# Nanobody mutations against a bacterial 3-hydroxybutyrate dehydrogenase

The target was a bacterial 3-hydroxybutyrate dehydrogenase.

Target sequence: MDVVNSRVAVITGAARGIGWELAKKFAEHGAKVALIDLHQTAVNEAVELLRCEGTEALGVACDVTSEAQLKAAIDQTVQQFERIDIFINNAGLQYVSMIEEFPTEKFEQLIRVMLIAPFMAIKHVFPIMKKQKYGRIINMASINGLVGFAGKAAYNSAKHGVIGLTKVAALEAAPYGITVNALCPGYVDTPLFVIN

Starting nanobody, numbered sequentially along the chain: QVQLQESGGGLVQPGGSLRLSCAASGFNYNDYLIYWVRQAPEKGLEWVSTISTIRKGKYYKESVKGRFTVSRDNAKNTLYLQMNSLKPEDAAQYYCATRKLGAGPPGPEYRGQGTQVTVSS

Structure prediction before any mutation:
Amino acid sequence: MDVVNSRVAVITGAARGIGWELAKKFAEHGAKVALIDLHQTAVNEAVELLRCEGTEALGVACDVTSEAQLKAAIDQTVQQFERIDIFINNAGLQYVSMIEEFPTEKFEQLIRVMLIAPFMAIKHVFPIMKKQKYGRIINMASINGLVGFAGKAAYNSAKHGVIGLTKVAALEAAPYGITVNALCPGYVDTPLFVIN
Amino acid sequence: QVQLQESGGGLVQPGGSLRLSCAASGFNYNDYLIYWVRQAPEKGLEWVSTISTIRKGKYYKESVKGRFTVSRDNAKNTLYLQMNSLKPEDAAQYYCATRKLGAGPPGPEYRGQGTQVTVSS
């Protein structure tokens, strides 16, 4: 609650679902919020809703699988709010198919959205947070990051991979006062998946 | 052309109820956000409630949550604000307002003439 007051939070996949609920919660606790999502109109409405309640908000239509667009969204947030304290990698997709029927391009797409995009976000946000000596990065995971489910080859692989990425990033970030955690909605009481 | 006309205001006792209506036309609802806002004498404009078509959600200023309900009749292009358990601090001129979604200063671009809500014991 008070921990996020006056902090700047960036959330991907923020115009709907869990990302939107997170954006509202950060706003309710006094954070400035940058909402990143694919569709401009949905992002614009989300920003206006937060502004109605008095929140400083920025919205950026961004395909998180484009490193150039993601870097531009991060740079725009720093230009507007002068810092990034919290970065939540929440953008996600689902596709269900048995492996021999699973289109390779769909598998690649899910990996890009849920594993590669968090990597690119961390890559570009780390210099900002290291200079600040403060940062909180949260990668949205799933029970799919811990156990397997038939039909979910891409989603499962991406969510397992993002846990590995989280561990590596956390080790590199620790000397700089930065934490990197994965949040699993079904395992909120485990140390690995606790939001700080 | 954006057109907004509010009605349904009046005098009520504390604890009473009123239902405000806003006839709204002249814009694409997917491109605009519609608000209920209010202004008490010698006070600034205060946001009260918003309804979202895109998110299919209803949003309220904290002080009115649980007492006010916003709704929309798409067939009649009419926005409603049901106000229950009215308090003296709710007395104000109530406006239906809208703005196009996008870049620009925050806040309403268009509003109607308003409808007066008076709460007195």

All structures and binding effects here were predicted rather than measured, and experiments might show something different.

## Trial 1: S52D

Ser52, in the binder's CDR2 loop, was changed to aspartate. The starting design could not be placed reliably on the target, so the serine had no known contacts. The mutation was disfavored by the calculation and was dropped. The mutant's placement was also uncertain, leaving no contacts to explain the result.

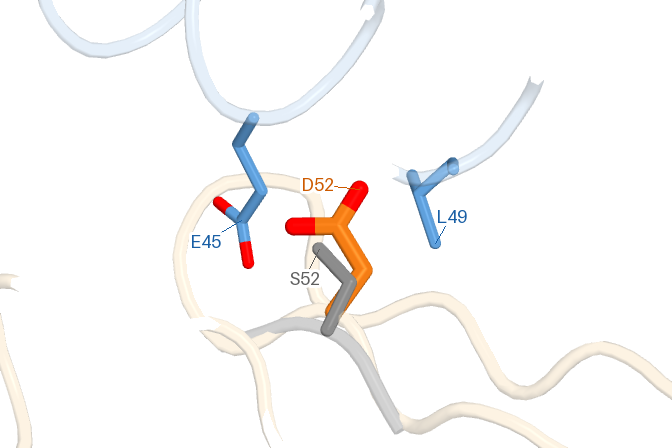
S52D, with the old side chain in gray, the new one in orange, and target Glu45 and Leu49 in blue. These views use one predicted model apiece and draw its polar contacts as dashes; the text follows the consensus of the predictions, so the two can differ.

## Trial 2: P106E

Glutamate replaced Pro106 in CDR3, another residue without assignable contacts. The mutant ranked about level with the parent, which was retained. Exchanging the rigid ring for a flexible acid still gave no dependable binding mode.

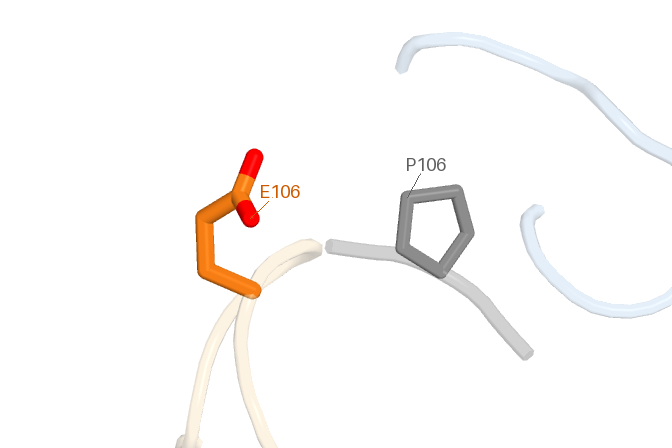
P106E, with the old binder laid onto the new pose and no target residue near enough to draw.

## Trial 3: S52T

Binder Ser52, its partners still unknown, became threonine, which keeps the hydroxyl and adds a methyl group. The mutation was predicted to be tolerated but brought no gain and was not kept. The nanobody's position remained unresolved.

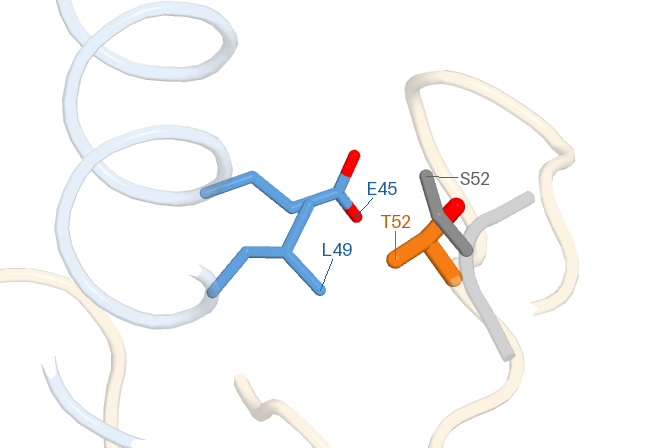
S52T, shown with target Glu45 and Leu49.

## Trial 4: R55L

Arg55 in CDR2, with no defined contacts in the parent, was replaced by leucine. The mutant scored far above the starting design and became the new parent.

The nanobody now took up a credible pose. The Leu55 side chain lay against target Ala15, Trp20 and Ala46, and its backbone formed a hydrogen bond with target Glu45. Two alanines and an indole ring make a nonpolar patch, which probably suited a compact hydrocarbon much better than a long, charged side chain that is costly to remove from water.

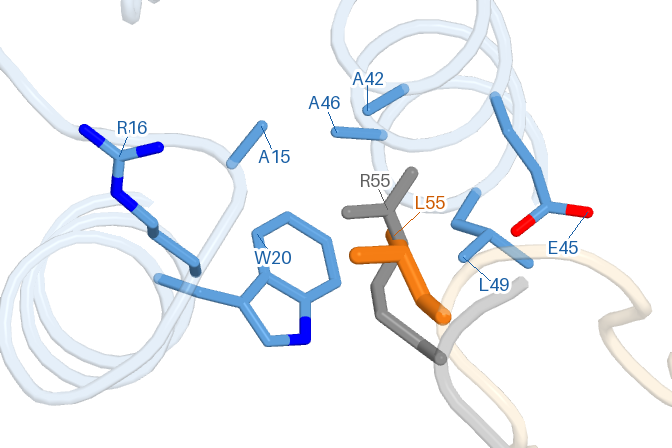
R55L among target Ala15, Arg16, Trp20, Ala42, Glu45, Ala46 and Leu49.

## Trial 5: T50M

Thr50 in CDR2, which rested against target Leu49, was changed to methionine. This was predicted to be very damaging, and threonine stayed. The complex no longer had a reliable arrangement. Although methionine is a good chemical match for leucine, its extra length may have found no room where the two surfaces already met.

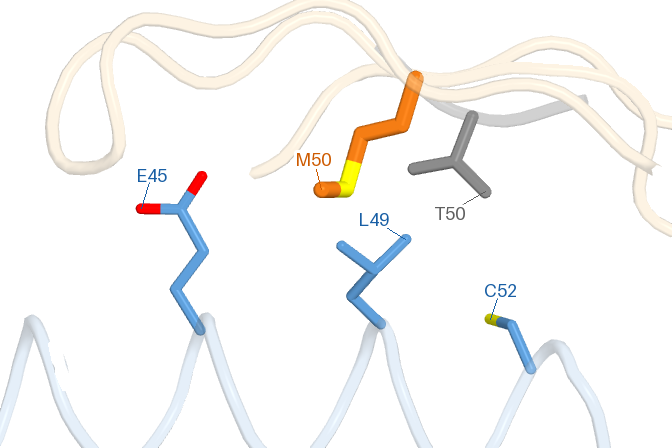
T50M beside target Glu45, Leu49 and Cys52.

## Trial 6: L55Y

Tyrosine was substituted for binder Leu55, which touched target Ala15, Trp20 and Ala46 and hydrogen-bonded to Glu45 through its backbone. The mutant ranked far lower than the parent and was discarded. It could not be positioned with confidence. The patch that accepted leucine was perhaps too confined for a rigid ring tipped with a polar hydroxyl.

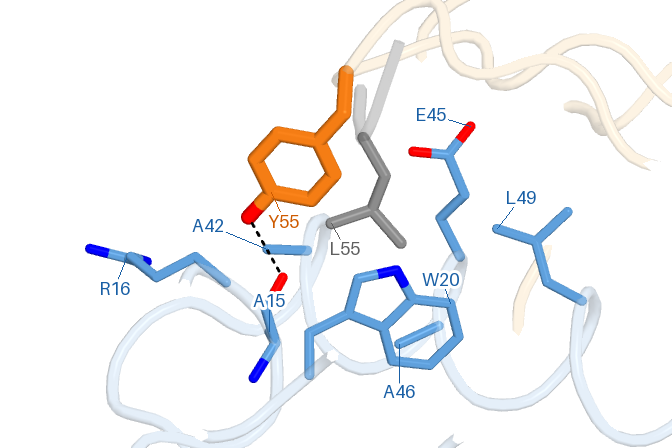
L55Y among target Ala15, Arg16, Trp20, Ala42, Glu45, Ala46 and Leu49.

## Trial 7: A103G and P105K

Two CDR3 residues changed together, Ala103 to glycine and Pro105 to lysine. Neither had been in consistent contact with the target. The modelled interface improved, and both mutations were carried forward.

The Gly103 backbone made a hydrogen bond to target Arg51, while Lys105 found no regular partner. In CDR2, Ser52 exchanged its hydrogen bond to target Glu45 for a packing contact. Removing a methyl group and a proline ring may have freed CDR3 to bring its backbone to the target, but the contributions of the two mutations were not separated.

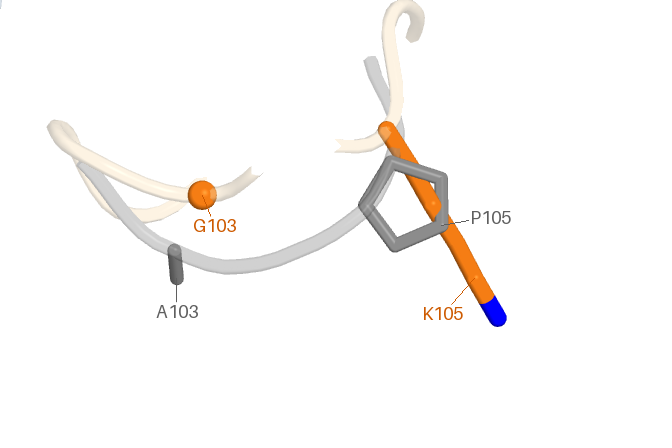
A103G and P105K, with no target residue close enough to be shown.

## Trial 8: L33F

Leu33 in CDR1, in contact with target Glu48 and Leu49, became phenylalanine. The calculation showed no clear preference, so leucine was retained.

The ring kept both contacts and also reached target Glu45 and Cys52. However, binder Ser52 lost its packing against Glu45 and Leu49, and binder Leu101 came away from Glu48. What the larger side chain gained was apparently offset by what its neighbors lost.

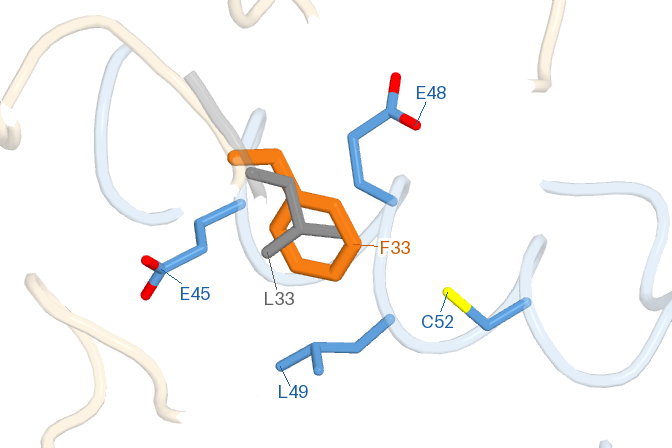
L33F with target Glu45, Glu48, Leu49 and Cys52.

## Trial 9: G102T

Gly102 in CDR3, which only grazed target Asn44, was changed to threonine. The mutation was predicted to be advantageous and joined the parent.

The Thr102 backbone hydrogen-bonded to target Glu48 and Arg51, and the adjacent Gly103 gained a backbone hydrogen bond to target Asn44. Since these bonds all came from the main chain, threonine probably acted indirectly, its branched side chain restricting the loop to a shape that faced the target's polar groups.

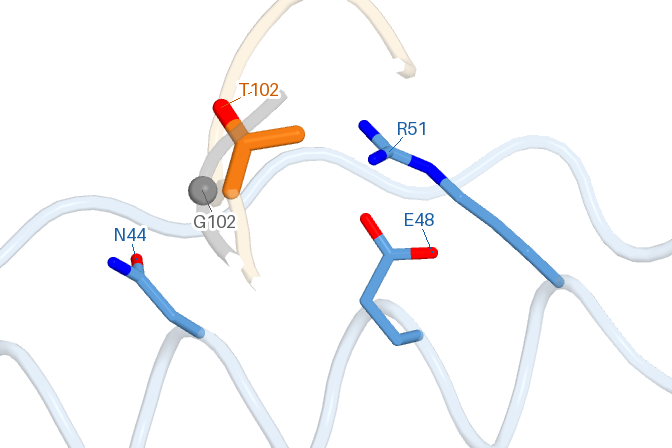
G102T near target Asn44, Glu48 and Arg51.

## Trial 10: S52N

Binder Ser52, now nestled against target Glu45 and Leu49, was replaced by asparagine. The mutant scored far below the parent and was set aside. No trustworthy pose remained, which suggests that even a modestly larger amide did not fit between CDR2 and the target helix.

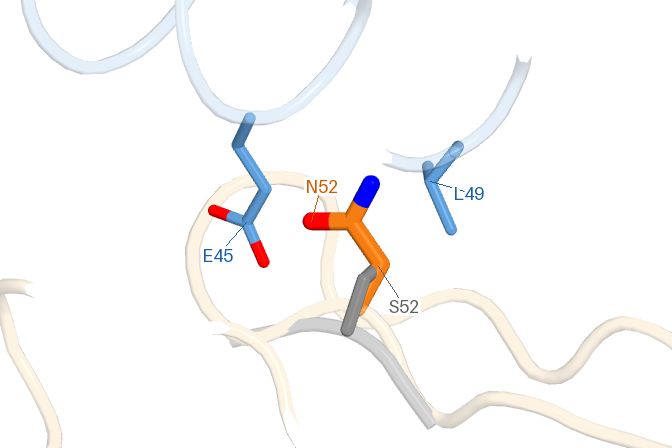
S52N next to target Glu45 and Leu49.

## Trial 11: L55V and G104Y

Leu55 in CDR2 became valine, and Gly104 in CDR3 became tyrosine. In this parent, Leu55 touched target Glu45 and Ala46 and had a backbone hydrogen bond to Glu45, while the Gly104 backbone bonded to target Arg51. The pair ranked about the same as the parent and was not adopted.

Val55 kept the hydrogen bond and contacted target Ala15, Trp20, Glu45, Ala46 and Leu49, so a smaller aliphatic residue seemed able to cover the nonpolar patch. The Tyr104 backbone bonded to target Gln40 instead of Arg51, and binder Thr102 gained a contact with target Thr41.

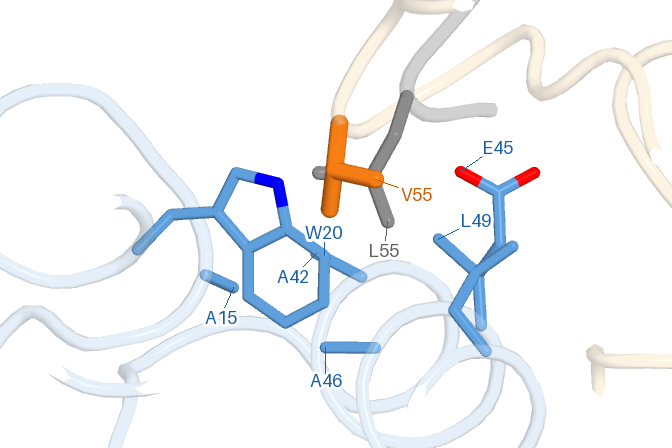
L55V surrounded by target Ala15, Trp20, Ala42, Glu45, Ala46 and Leu49.

## Trial 12: G104Y

G104Y was made alone, replacing the binder glycine whose backbone bonded to target Arg51. It was predicted to be tolerated, without advantage, and the parent stood.

The hydrogen bond again moved to target Gln40, and binder Pro106 gained a contact with target Glu48, in what appeared to be an even exchange. With tyrosine neutral by itself, L55V had probably been close to neutral in the previous trial too.

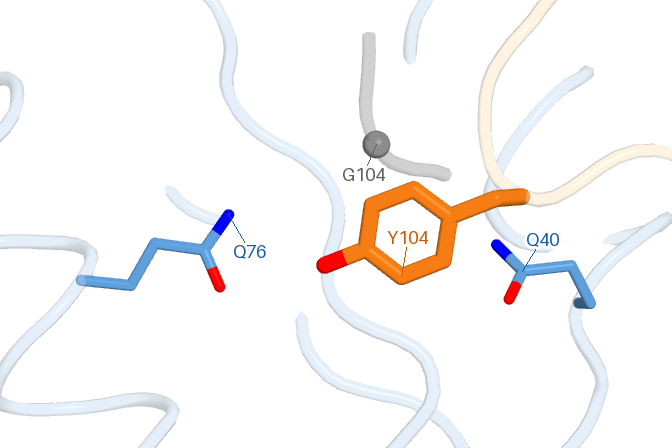
G104Y with target Gln40 and Gln76, the old binder overlaid on the new pose.

## Trial 13: G104F

The same binder glycine, with its backbone bond to target Arg51, was changed to phenylalanine. The mutant scored on a par with the parent and was not kept. As with tyrosine, the backbone bonded to target Gln40 and binder Pro106 met target Glu48. Neither ring made a packing contact of its own, which may be why the hydroxyl made no difference.

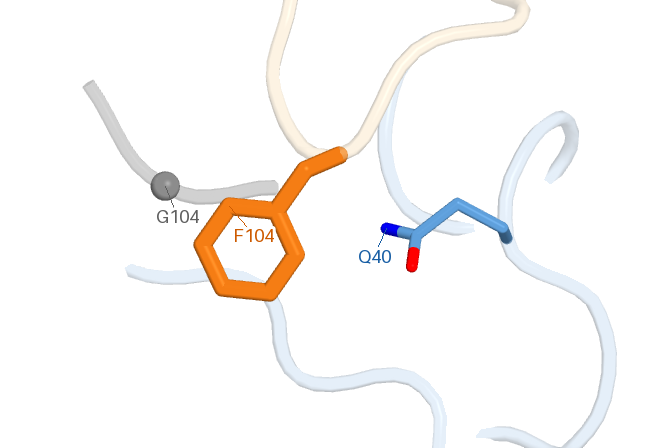
G104F with target Gln40, the old binder superimposed on the new pose.

## Trial 14: L101N and P106Y

In CDR3, asparagine replaced Leu101 and tyrosine replaced Pro106. The leucine had lain across target Asn44, Glu45 and Glu48, and the proline against Arg51. The calculation strongly disfavored the pair, and both were dropped.

Asn101 touched target Thr41 and hydrogen-bonded to its backbone and to Asn44. Tyr106 lay against target Asn44 and Glu48 and bonded to the Glu45 backbone. Meanwhile, binder Ile54 and Leu55 lost their backbone hydrogen bonds to Glu45, and binder Leu33 lost contact with Glu48. The new polar contacts seemingly came at the expense of CDR2's hold on the helix, although neither mutation could be blamed alone.

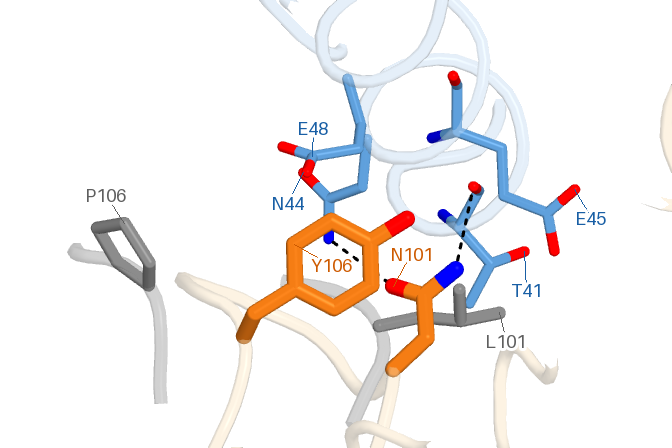
L101N and P106Y with target Thr41, Asn44, Glu45 and Glu48, the old binder laid onto the new pose.

## Trial 15: S52K

Lysine took the place of binder Ser52, which contacted target Glu45 and Leu49. The modelled interface deteriorated sharply, and serine was retained.

Lys52 touched only Glu45 and formed no salt bridge despite the opposite charges. Binder Leu55 shifted from target Ala46 to Ala42. Acidic, neutral and basic replacements had now all been disfavored here, so size was a likelier cause than charge. Only threonine had been tolerated, and that was in a parent without a settled pose.

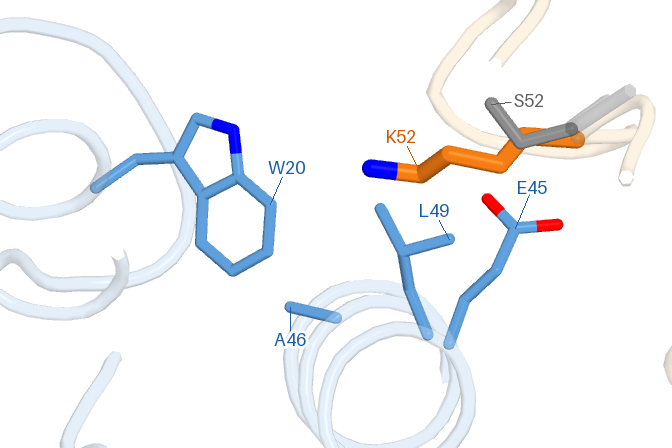
S52K with target Trp20, Glu45, Ala46 and Leu49.

## Trial 16: I54T

Ile54 in CDR2 was changed to threonine. It had covered target Thr41, Ala42 and Glu45, with a backbone hydrogen bond to Glu45. The mutant ranked lower and was not carried forward. Thr54 preserved everything except the Thr41 contact, so the cost probably came from a shorter, more polar side chain burying less nonpolar surface.

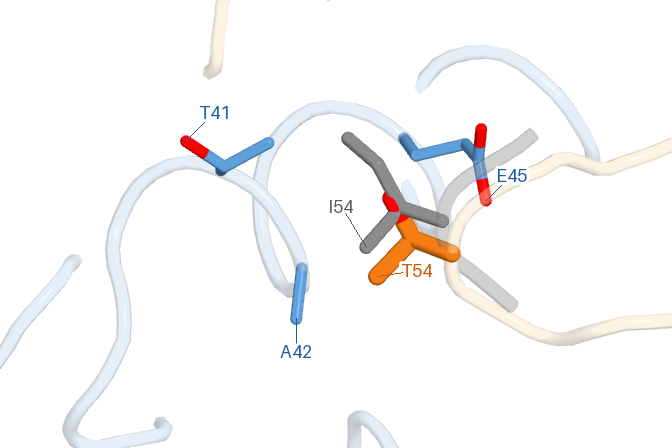
I54T beside target Thr41, Ala42 and Glu45.

## Trial 17: P106L

Binder Pro106, which leaned on target Arg51, became leucine. This was predicted to be damaging, and the parent was unchanged.

Leu106 contacted target Asn44 and Glu48 instead of Arg51, as tyrosine had, and binder Gly103 lost its backbone bond to Asn44. Proline may have helped shape the docked loop. Its neutral replacement by glutamate had come earlier, when there was no defined interface to disturb.

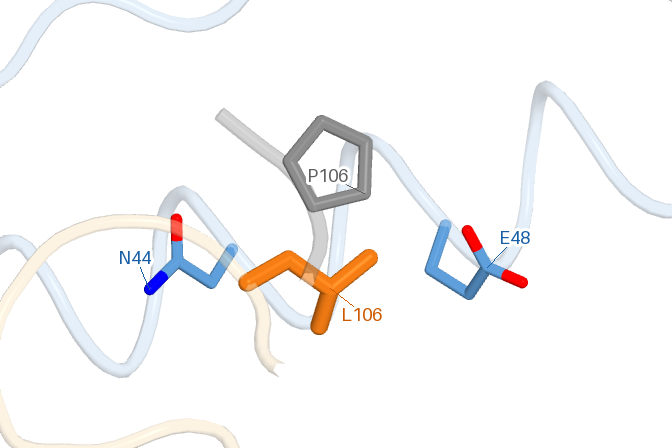
P106L with target Asn44 and Glu48, the old binder overlaid on the new pose.

## Trial 18: G103V and G104A

Binder Gly103 became valine and Gly104 became alanine. The Gly103 backbone had hydrogen-bonded to target Asn44, Arg51 and the backbone of Gly59, and the Gly104 backbone to Arg51. The double mutant scored below the parent and was discarded.

Val103 kept only the bond to Asn44, and Ala104 merely brushed target Gln40 and Asn44. Added side chains probably hindered the loop's close approach. Because position 104 had accepted much larger residues, valine was the likelier cause, though it was not tested alone.

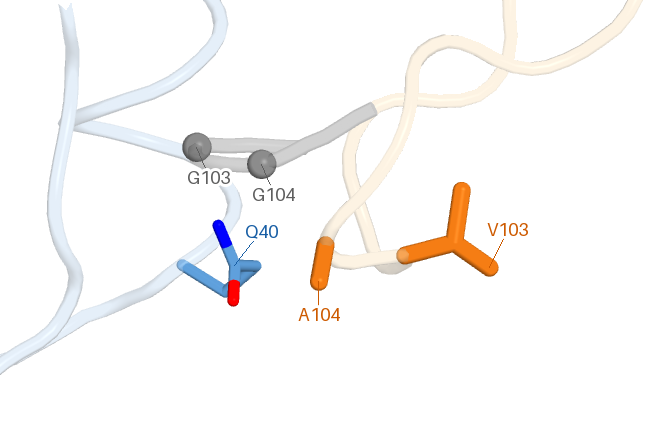
G103V and G104A with target Gln40, the old binder superimposed on the new pose.

## Final design: R55L, G102T, A103G and P105K

The best design was the one from trial 9. It ranked far higher than the starting nanobody, and its interface was predicted with moderate confidence.

Final sequence: QVQLQESGGGLVQPGGSLRLSCAASGFNYNDYLIYWVRQAPEKGLEWVSTISTILKGKYYKESVKGRFTVSRDNAKNTLYLQMNSLKPEDAAQYYCATRKLTGGKPGPEYRGQGTQVTVSS

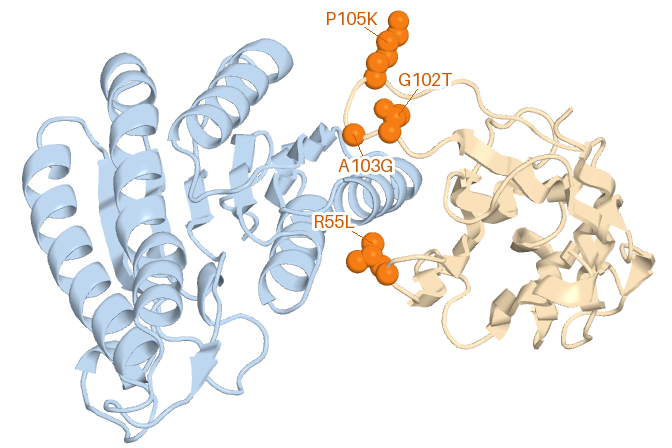
The whole final complex, with the target in pale blue, the binder in pale orange and the side chains that differ from the start as orange spheres.

## What the predictions favored against this target

The favored binder gripped the target helix spanning Thr41 to Glu53. In CDR2, the backbones of Thr53, Ile54 and Leu55 hydrogen-bonded to target Glu45. The largest gain came from an aliphatic side chain at binder position 55, where leucine was preferred to arginine or tyrosine and valine appeared tolerated. Isoleucine was preferred to threonine at 54. Positions 50 and 52, against target Leu49, favored the small residues threonine and serine.

In CDR3, the predictions favored a loop that offered its backbone to target Asn44, Glu48, Arg51 and Gly59, with threonine at 102, glycine at 103 and proline at 106. Binder Leu101 and Leu33 lay along the helix, and aromatic residues were tolerated without benefit at 33 and 104. A salt bridge from binder Arg99 to target Glu48 and packing by binder Tyr35, Trp47 and Tyr59 completed the modelled interface, but these positions were never varied.

The changes to avoid, by these predictions, were longer side chains at 50 or 52, arginine or tyrosine at 55, a smaller polar residue at 54, and CDR3 mutations that gave up existing backbone hydrogen bonds to target Asn44, Glu45 or Gly59, even when they added contacts of their own.